# Side-chain replacements in a minibinder for a bacterial peptidase A2 domain

The target is a bacterial peptidase A2 domain-containing protein, with this sequence: MEIEFDFRAEGSGLFGAIRRPVARVVLERGQVKLPEIFYVDSGADVTLIPLSVGELLGFTILRTHEITEIKGIGEKGVPILIRRLKMWLGDYGFTARVAWCLTEGVPPLLGREDVFKLFSITFERNRATVIRTA

The starting minibinder is: MSDSDFDTSTEDGWARYSKFRWLKVLDGIARRFFAEARRRGLRREARRVRRRYRRLRRQAKRLDPHDPDFHRNARALALNLVRYTFRILRENA

Folding the sequences together gives this model.
């Protein structure tokens, strides 16, 4: 499998306009297949999804002791729950552990764990992300 | 209609695929709730959710998938439904 995604143009207070690497991903849980755009982030240990994305997939908090924190997103930790989630890049399906962030203040980020071992990821000339199966 | 009916390598194909998917997200949220409501015997609540689901689905069907705000608008409709189902289930726990 090989799939290519143009970088997404975004506004920037510092530079006017910037381009960011993204991937179009379908998230699947039960009867829900949710299309999402993820930033591709080799600096992120784990894939992140915001609160509303987990809600749409039907995630709930079963026990409060499941909640942990991810630090390094500013001075305060972000409360999260770890969930396994089926993900699709085109027609290629895989399961990854994701951090369901209990805040809306984070974007969907495609991180390294359970993901990067499956793919060769190339960023071409600030234009496109190319994802190939190994 | 299946996922393979769309050429998601193009922007137009992804837009049409995304609309297909968001309609199916609404359907999936509703089906999940109806299965749970049947298990719990929540007949009145199921009728209320069905009416809301049908209204939100009609609104989603009218969205233009090429609108720059399409994803935000479709997501808002789906969040409306899923949060309503959570409230109903919590109130009848």
């Amino acid at each position: 499998m090989e799939i290519e995604f143009d970088f997404r143009a975004e506004g920037s207070g510092l530079f006017g306009a910037i381009r960011r690497p993204v991937a179009r991903v379908v998230l699947e849980r039960g009867q829900v297949k949710l299309p999402e755009i993820f930033y591709v982030d080799s600096g992120a240990d784990v894939t992140l999804i915001p609160l509303s994305v987990g809600e749409l997939l039907g995630f709930t908090i079963l026990r409060t002791h499941e909640i942990t924190e991810i630090k390094g997103i500013g001075e305060k930790g972000v409360p999260i729950l770890i969930r396994r989630l089926k993900m699709w890049l085109g027609d290629y399906g895989f399961t990854a552990r994701v951090a369901w962030c209990l805040t809306e203040g984070v974007p969907p980020l495609l991180g390294r764990e359970d993901v990067f071992k499956l793919f060769s990821i190339t960023f071409e000339r600030n234009r496109a992300t190319v994802i190939r199966t190994a | 209609m299946s996922d393979s009916d769309f050429d998601t390598s193009t922007e137009d194909g992804w837009a049409r695929y995304s609309k297909f998917r968001w309609l199916k997200v609404l359907d999936g949220i509703a089906r999940r709730f109806f299965a749970e409501a049947r298990r719990r015997g929540l007949r009145r609540e199921a009728r209320r959710v069905r009416r809301r689901y049908r209204r939100l689905r009609r609104q989603a069907k009218r969205l233009d998938p090429h609108d720059p705000d399409f994803h935000r608008n479709a997501r808002a409709l789906a969040l409306n439904l899923v949060r309503y189902t959570f409230r109903i289930l919590r109130e009848n726990a």

All structures and outcomes here come from computer prediction, and none from laboratory measurement.

## R31I and L79E

Binder R31, in helix 1, hydrogen-bonds to target Q31, while L79, in helix 3, rests against target S52 and L56. What happens when they become isoleucine and glutamate?

The pair is computed to be neutral, and the starting design remains the template, the design on which the next variant is built. I31 makes no lasting contact. E79 still touches S52 but sits near the like charges of target E55 and E104. Elsewhere, binder S18 and W22 gain contacts with target P35, which may offset the losses.

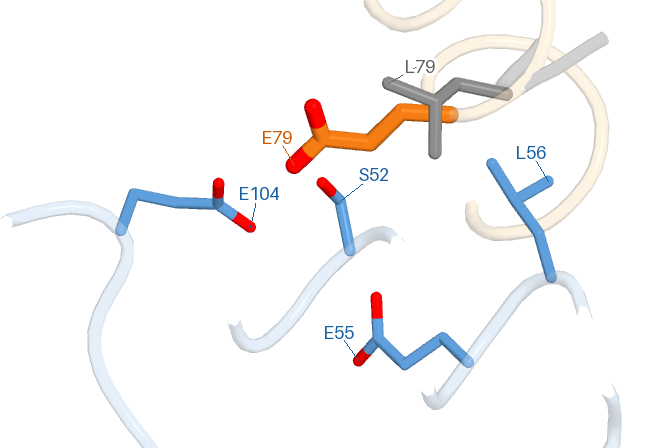
L79E near target S52, E55, L56 and E104, with the old side chain in gray, the new one in orange and target residues in blue. Dashes in these pictures mark polar contacts in a single prediction; a bond that most other predictions lack is treated as absent in the text.

## R31Q

What if the only replacement is glutamine for binder R31, which touches and hydrogen-bonds to target Q31?

The prediction is essentially unchanged, and so is the template. The glutamine stays against target Q31 without the hydrogen bond, suggesting that neither that bond nor the arginine's charge contributes much.

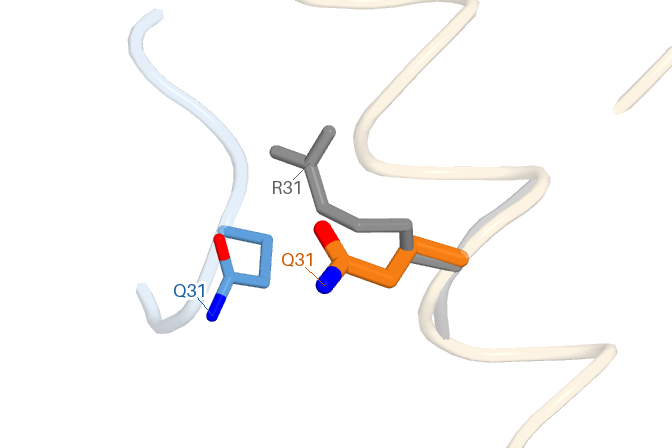
R31Q beside target Q31.

## W14I

Binder W14, in helix 1, lies against target R24 and P35. How does isoleucine fare in its place?

W14I is computed to be strongly unfavorable and is dropped. The variant has no reliably predicted position on the target, so its contacts cannot be read. A broad indole ring can cover both an arginine side chain and a proline ring, and the short, branched isoleucine probably cannot span them.

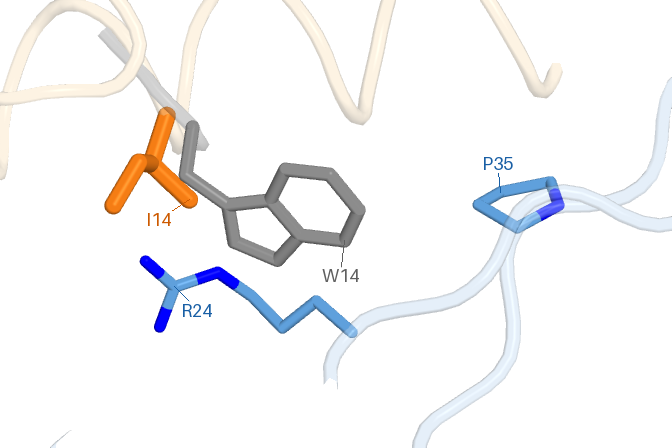
W14I laid onto the earlier design's pose, with target R24 and P35.

## V82L

Binder V82, in helix 3, meets E55 and L56 on a target helix. What does lengthening it to leucine do?

This replacement is computed to be favorable, and the variant becomes the template. L82 touches the same residues. In helix 1, W14 gains contact with target V25 and S18 with P35, while binder V25, R31 and L79 lose some contact. Leucine reaches farther than valine and suits a helix better, so it may fit more snugly against target L56.

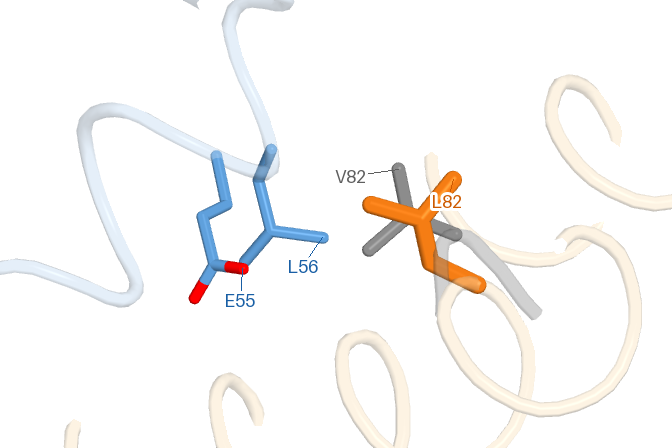
V82L with target E55 and L56.

## R21E

Binder R21, in helix 1, runs alongside target K33 and P35. What follows from reversing its charge with glutamate?

The computed effect is strongly unfavorable, so R21 stays. No dependable binding arrangement emerges. Glutamate might be expected to attract K33, and the contacts do not explain the result. One possibility is that a carboxylate is poorly accommodated against the nonpolar ring of P35.

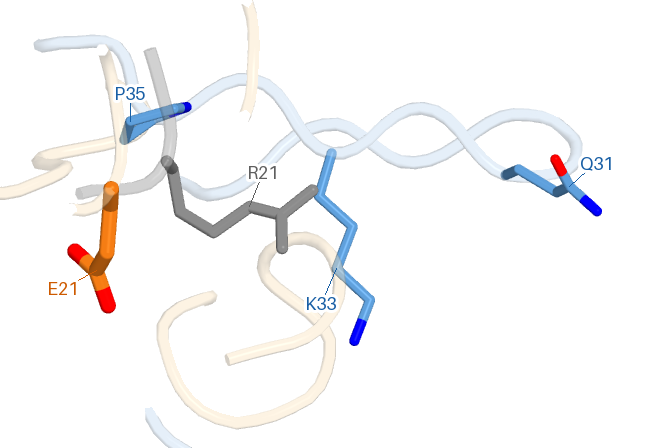
R21E laid onto the earlier design's pose, with target Q31, K33 and P35.

## Y17F and K19Q

In helix 1, binder Y17 leans on target V26, while K19 has no persistent partner on the target. How do phenylalanine and glutamine compare?

Together they are computed to be favorable, and both join L82 in the template. F17 keeps the V26 contact, and Q19 still has no steady partner. Losing the hydroxyl may suit the nonpolar valine, and losing a positive charge may help an arginine-rich binder, but the contacts show no clear cause and neither replacement can be credited alone.

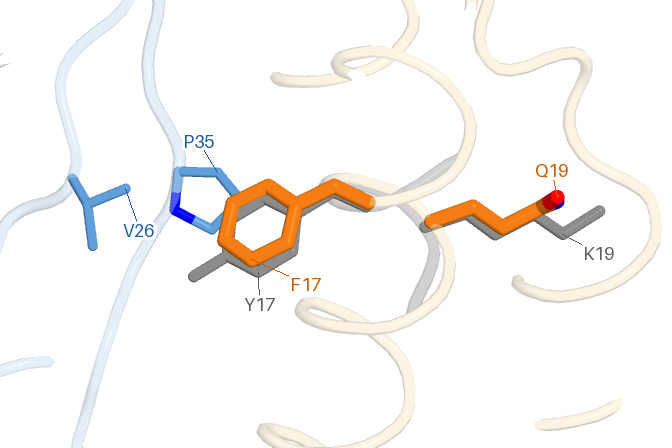
Y17F and K19Q, with target V26 and P35.

## P68D and L82Y

Binder P68, in a loop, only grazes target R8, and L82 sits against target L56. What comes of aspartate and tyrosine at these positions?

This variant is computed to be strongly unfavorable and is set aside. Its placement on the target is too uncertain to show contacts. Tyrosine may be too bulky for the space beside L56, though removing the proline could also disturb the loop.

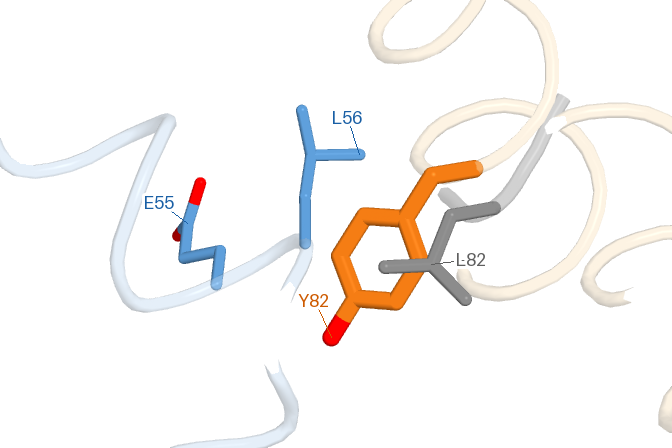
L82Y with target E55 and L56.

## R75Y

Binder R75, in helix 3, forms salt bridges with target E36 and E104, hydrogen-bonds to S52 and lies along V53 and L56. What is the effect of tyrosine here?

R75Y is computed to be unfavorable, and the template keeps arginine. Y75 hydrogen-bonds to E36 and touches V53 and L56, but the salt bridges and the S52 bond are gone. Binder H71 also loses its hold on target P35. The ring appears to replace arginine's nonpolar contacts without meeting this acidic patch's preference for a positive charge.

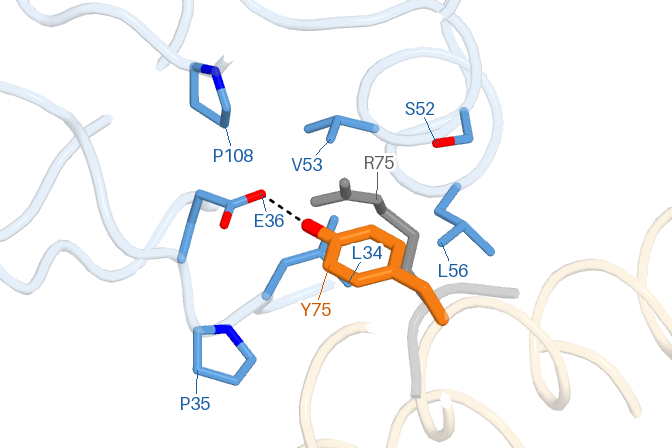
R75Y among target L34, P35, E36, S52, V53, L56 and P108.

## R21M

How does uncharged methionine compare with binder R21 against target K33 and P35?

It is computed to be neutral, leaving the template as it is. M21 preserves both contacts, which suggests that the long nonpolar stretch of arginine does the work here. A positive charge seems unnecessary, even though glutamate's negative charge is poorly tolerated.

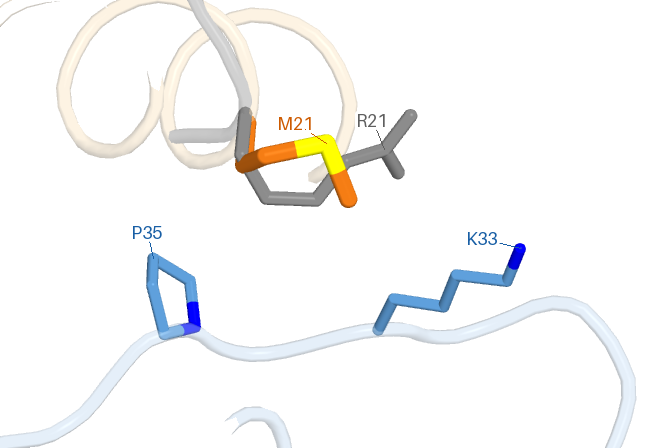
R21M with target K33 and P35.

## P68R

What happens when binder P68, the loop residue that brushes target R8, becomes arginine?

The computed outcome hardly moves, and P68R is not adopted. R68 reaches target E10 without forming a salt bridge, and binder H71 gains a contact with E36. These additions seem to count for little. Proline is evidently dispensable, which points tentatively to the tyrosine in the P68D and L82Y variant, although aspartate remains untested alone.

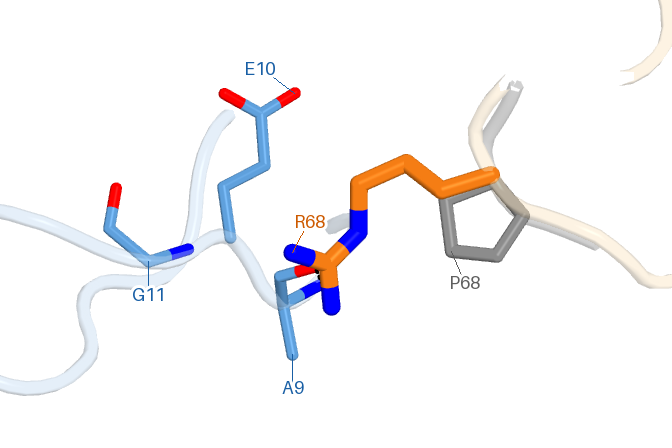
P68R near target A9, E10 and G11.

## F17L and R21K

Binder F17 contacts target V26, and R21 contacts K33 and P35. What results from leucine and lysine in their places?

The combination is computed to be unfavorable and is not kept. L17 has no steady contact, while K21 touches V26 and P35 instead of K33. The binder's N-terminal loop loses the salt bridge from D3 to target K33 and the backbone hydrogen bond from S9 to target R24. Since methionine is tolerated at 21, the missing ring at 17 is a plausible cause, but lysine may share responsibility.

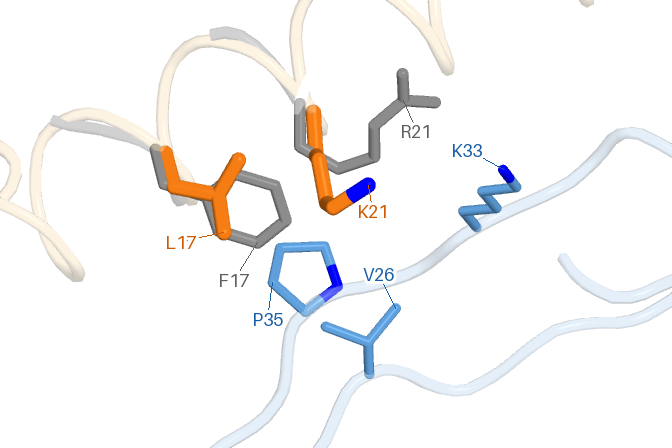
F17L and R21K, with target V26, K33 and P35.

## A78Y

Binder A78, in helix 3, presents its methyl group to target L56. What does a tyrosine do there?

A78Y is computed to be strongly unfavorable, so alanine stays. Despite its size, Y78 makes only glancing contact with L56. Binder R75 no longer lies against target S52, though H71 gains contact with E36. The helices probably approach too closely here to admit a ring.

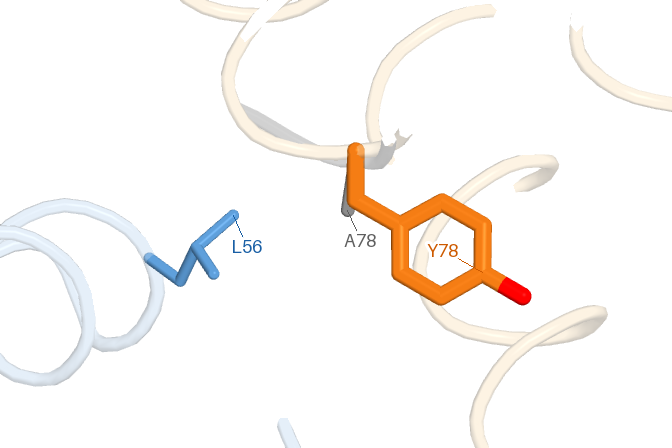
A78Y beside target L56.

## S18L and R21D

Binder S18 and R21 both touch target P35, and R21 also touches K33. How does the design respond to leucine at 18 and aspartate at 21?

The pair is computed to be strongly unfavorable and is discarded. L18 meets target I37 in place of P35, and D21 keeps P35 while forming a salt bridge with target R24. Binder D3 and S9 lose their links to target K33 and R24. Helix 1 seems to settle differently, and the new salt bridge does not compensate. This echoes glutamate at 21, although the larger residue at 18 may contribute.

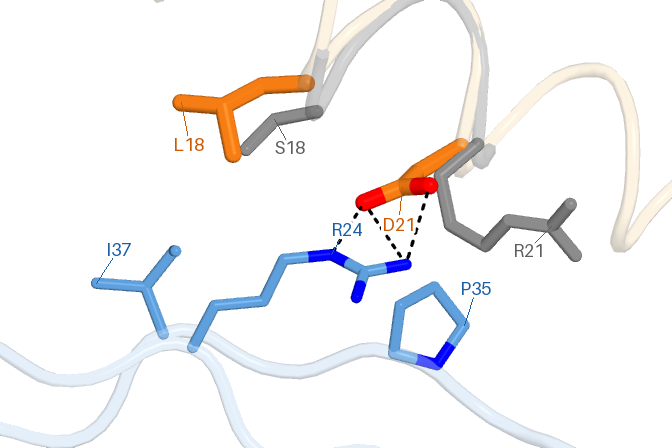
S18L and R21D with target R24, P35 and I37, the old binder laid onto the new pose.

## R21Q and L79K

Binder R21 lies by target K33 and P35, and L79 now lies by target S52 and E55. What changes with glutamine at 21 and lysine at 79?

The variant is computed to be neutral, and the template stands. Q21 retains only P35. K79 touches S52 and forms a salt bridge with target E104, while binder R75 loses contact with L56. Gains and losses may cancel, but with glutamate also tolerated in an earlier pair, position 79 seems fairly indifferent to charge.

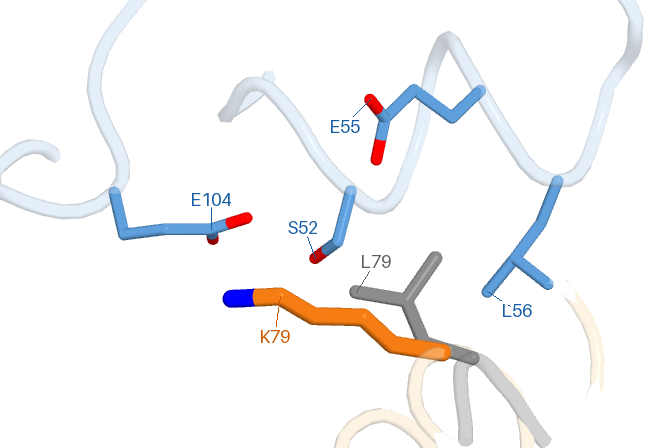
L79K with target S52, E55, L56 and E104.

## S18Q and A78V

Binder S18 faces target P35, and A78 faces target L56. What is the result of enlarging them to glutamine and valine?

This pair is computed to be strongly unfavorable and goes no further. The binder finds no well-defined position on the target. Either replacement could crowd a close approach, and valine's branching is also less suited to a helix. Their separate effects are unknown.

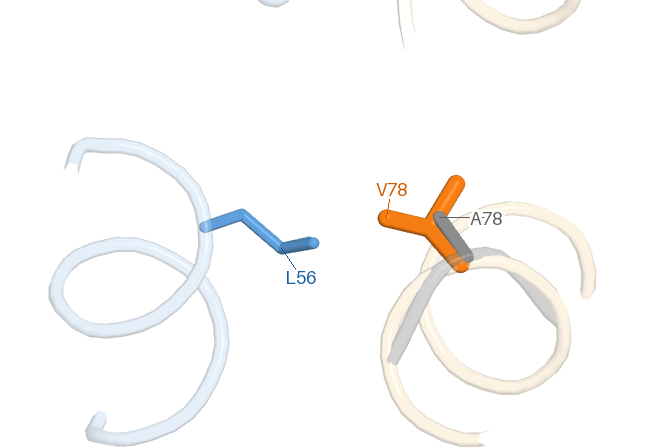
A78V laid onto the earlier design's pose, with target L56.

## A78L and L79K

Binder A78 touches target L56, and its neighbor L79 touches S52 and E55. How do leucine and lysine perform side by side?

They are computed to be unfavorable, and the template is retained. L78 contacts L56 and K79 again pairs with E104, but binder W22 loses its nonpolar contact with target P35, binder V25 moves from target L34 to V32, and R75 leaves L56. Because L79K also appears in a neutral variant, added bulk at 78 is the likelier cause.

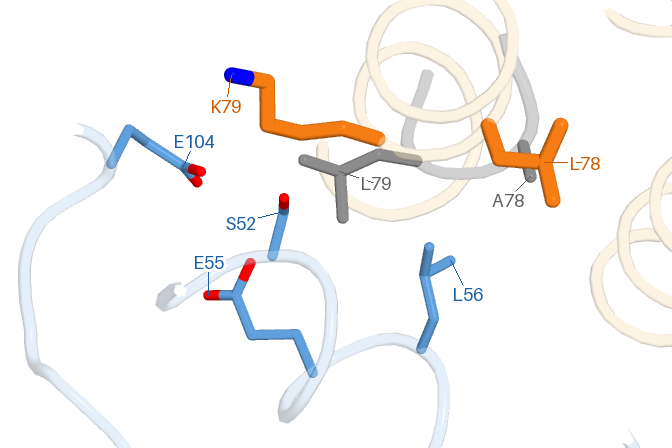
A78L and L79K, with target S52, E55, L56 and E104.

## R75Q and L82M

Binder R75 bridges target E36 and E104 while touching S52, V53 and L56, and L82 also meets L56. What do glutamine and methionine make of these sites?

The variant is computed to be strongly unfavorable and is not carried forward. The binder shifts on the target: Q75 has no lasting contact, M82 meets L51 and E55, and binder H71 lets go of target P35 and I37. As with R75Y, losing the salt bridges probably matters, though methionine's share cannot be separated.

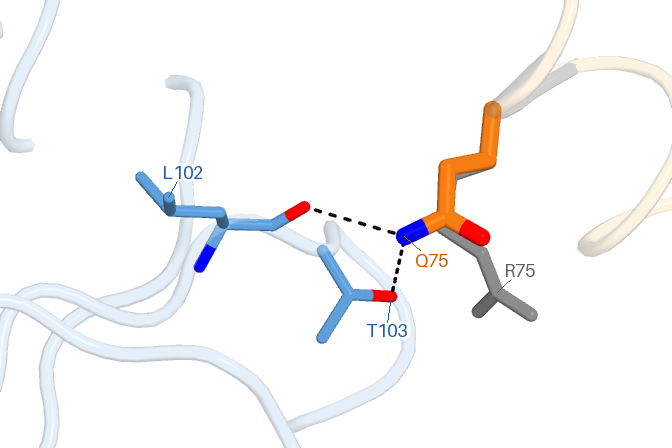
R75Q near target L102 and T103, the old binder laid onto the new pose.

## What the target wants from a binder

The best design carries Y17F, K19Q and V82L. It is computed to be far more favorable than the start, with a confidently predicted interface. Its sequence is: MSDSDFDTSTEDGWARFSQFRWLKVLDGIARRFFAEARRRGLRREARRVRRRYRRLRRQAKRLDPHDPDFHRNARALALNLLRYTFRILRENA

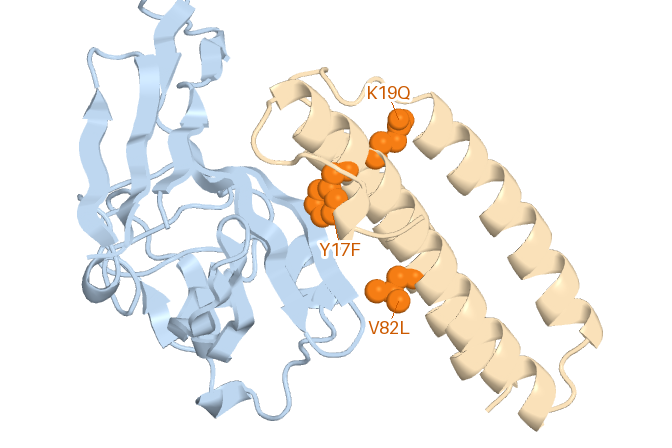
The final complex, with the target in pale blue, the binder in pale orange and side chains that differ from the start as orange spheres.

In binder helix 1, the predictions favor tryptophan at 14, spread over target R24, V25, V26 and P35, and probably an aromatic ring at 17 against V26. Position 21, beside target K33 and P35, accepts arginine, methionine and apparently glutamine. Serine seems the safer choice at 18, although larger residues are tried only in pairs.

In helix 3, they favor arginine at 75 for target E36 and E104, with a small alanine at 78 and a leucine at 82 against target L56. Binder D3, S9, W22, V25, H71 and R83 also make modelled contacts, but are never replaced. Positions 31, 68 and 79 appear more permissive.

The predictions argue against shrinking W14, placing an acid at 21, removing the charge at 75, enlarging A78 and, less certainly, putting a ring at 82. Variants with new salt bridges bring no computed gain, so the predictions favor preserving a close fit around target P35 and L56 over adding charge pairs.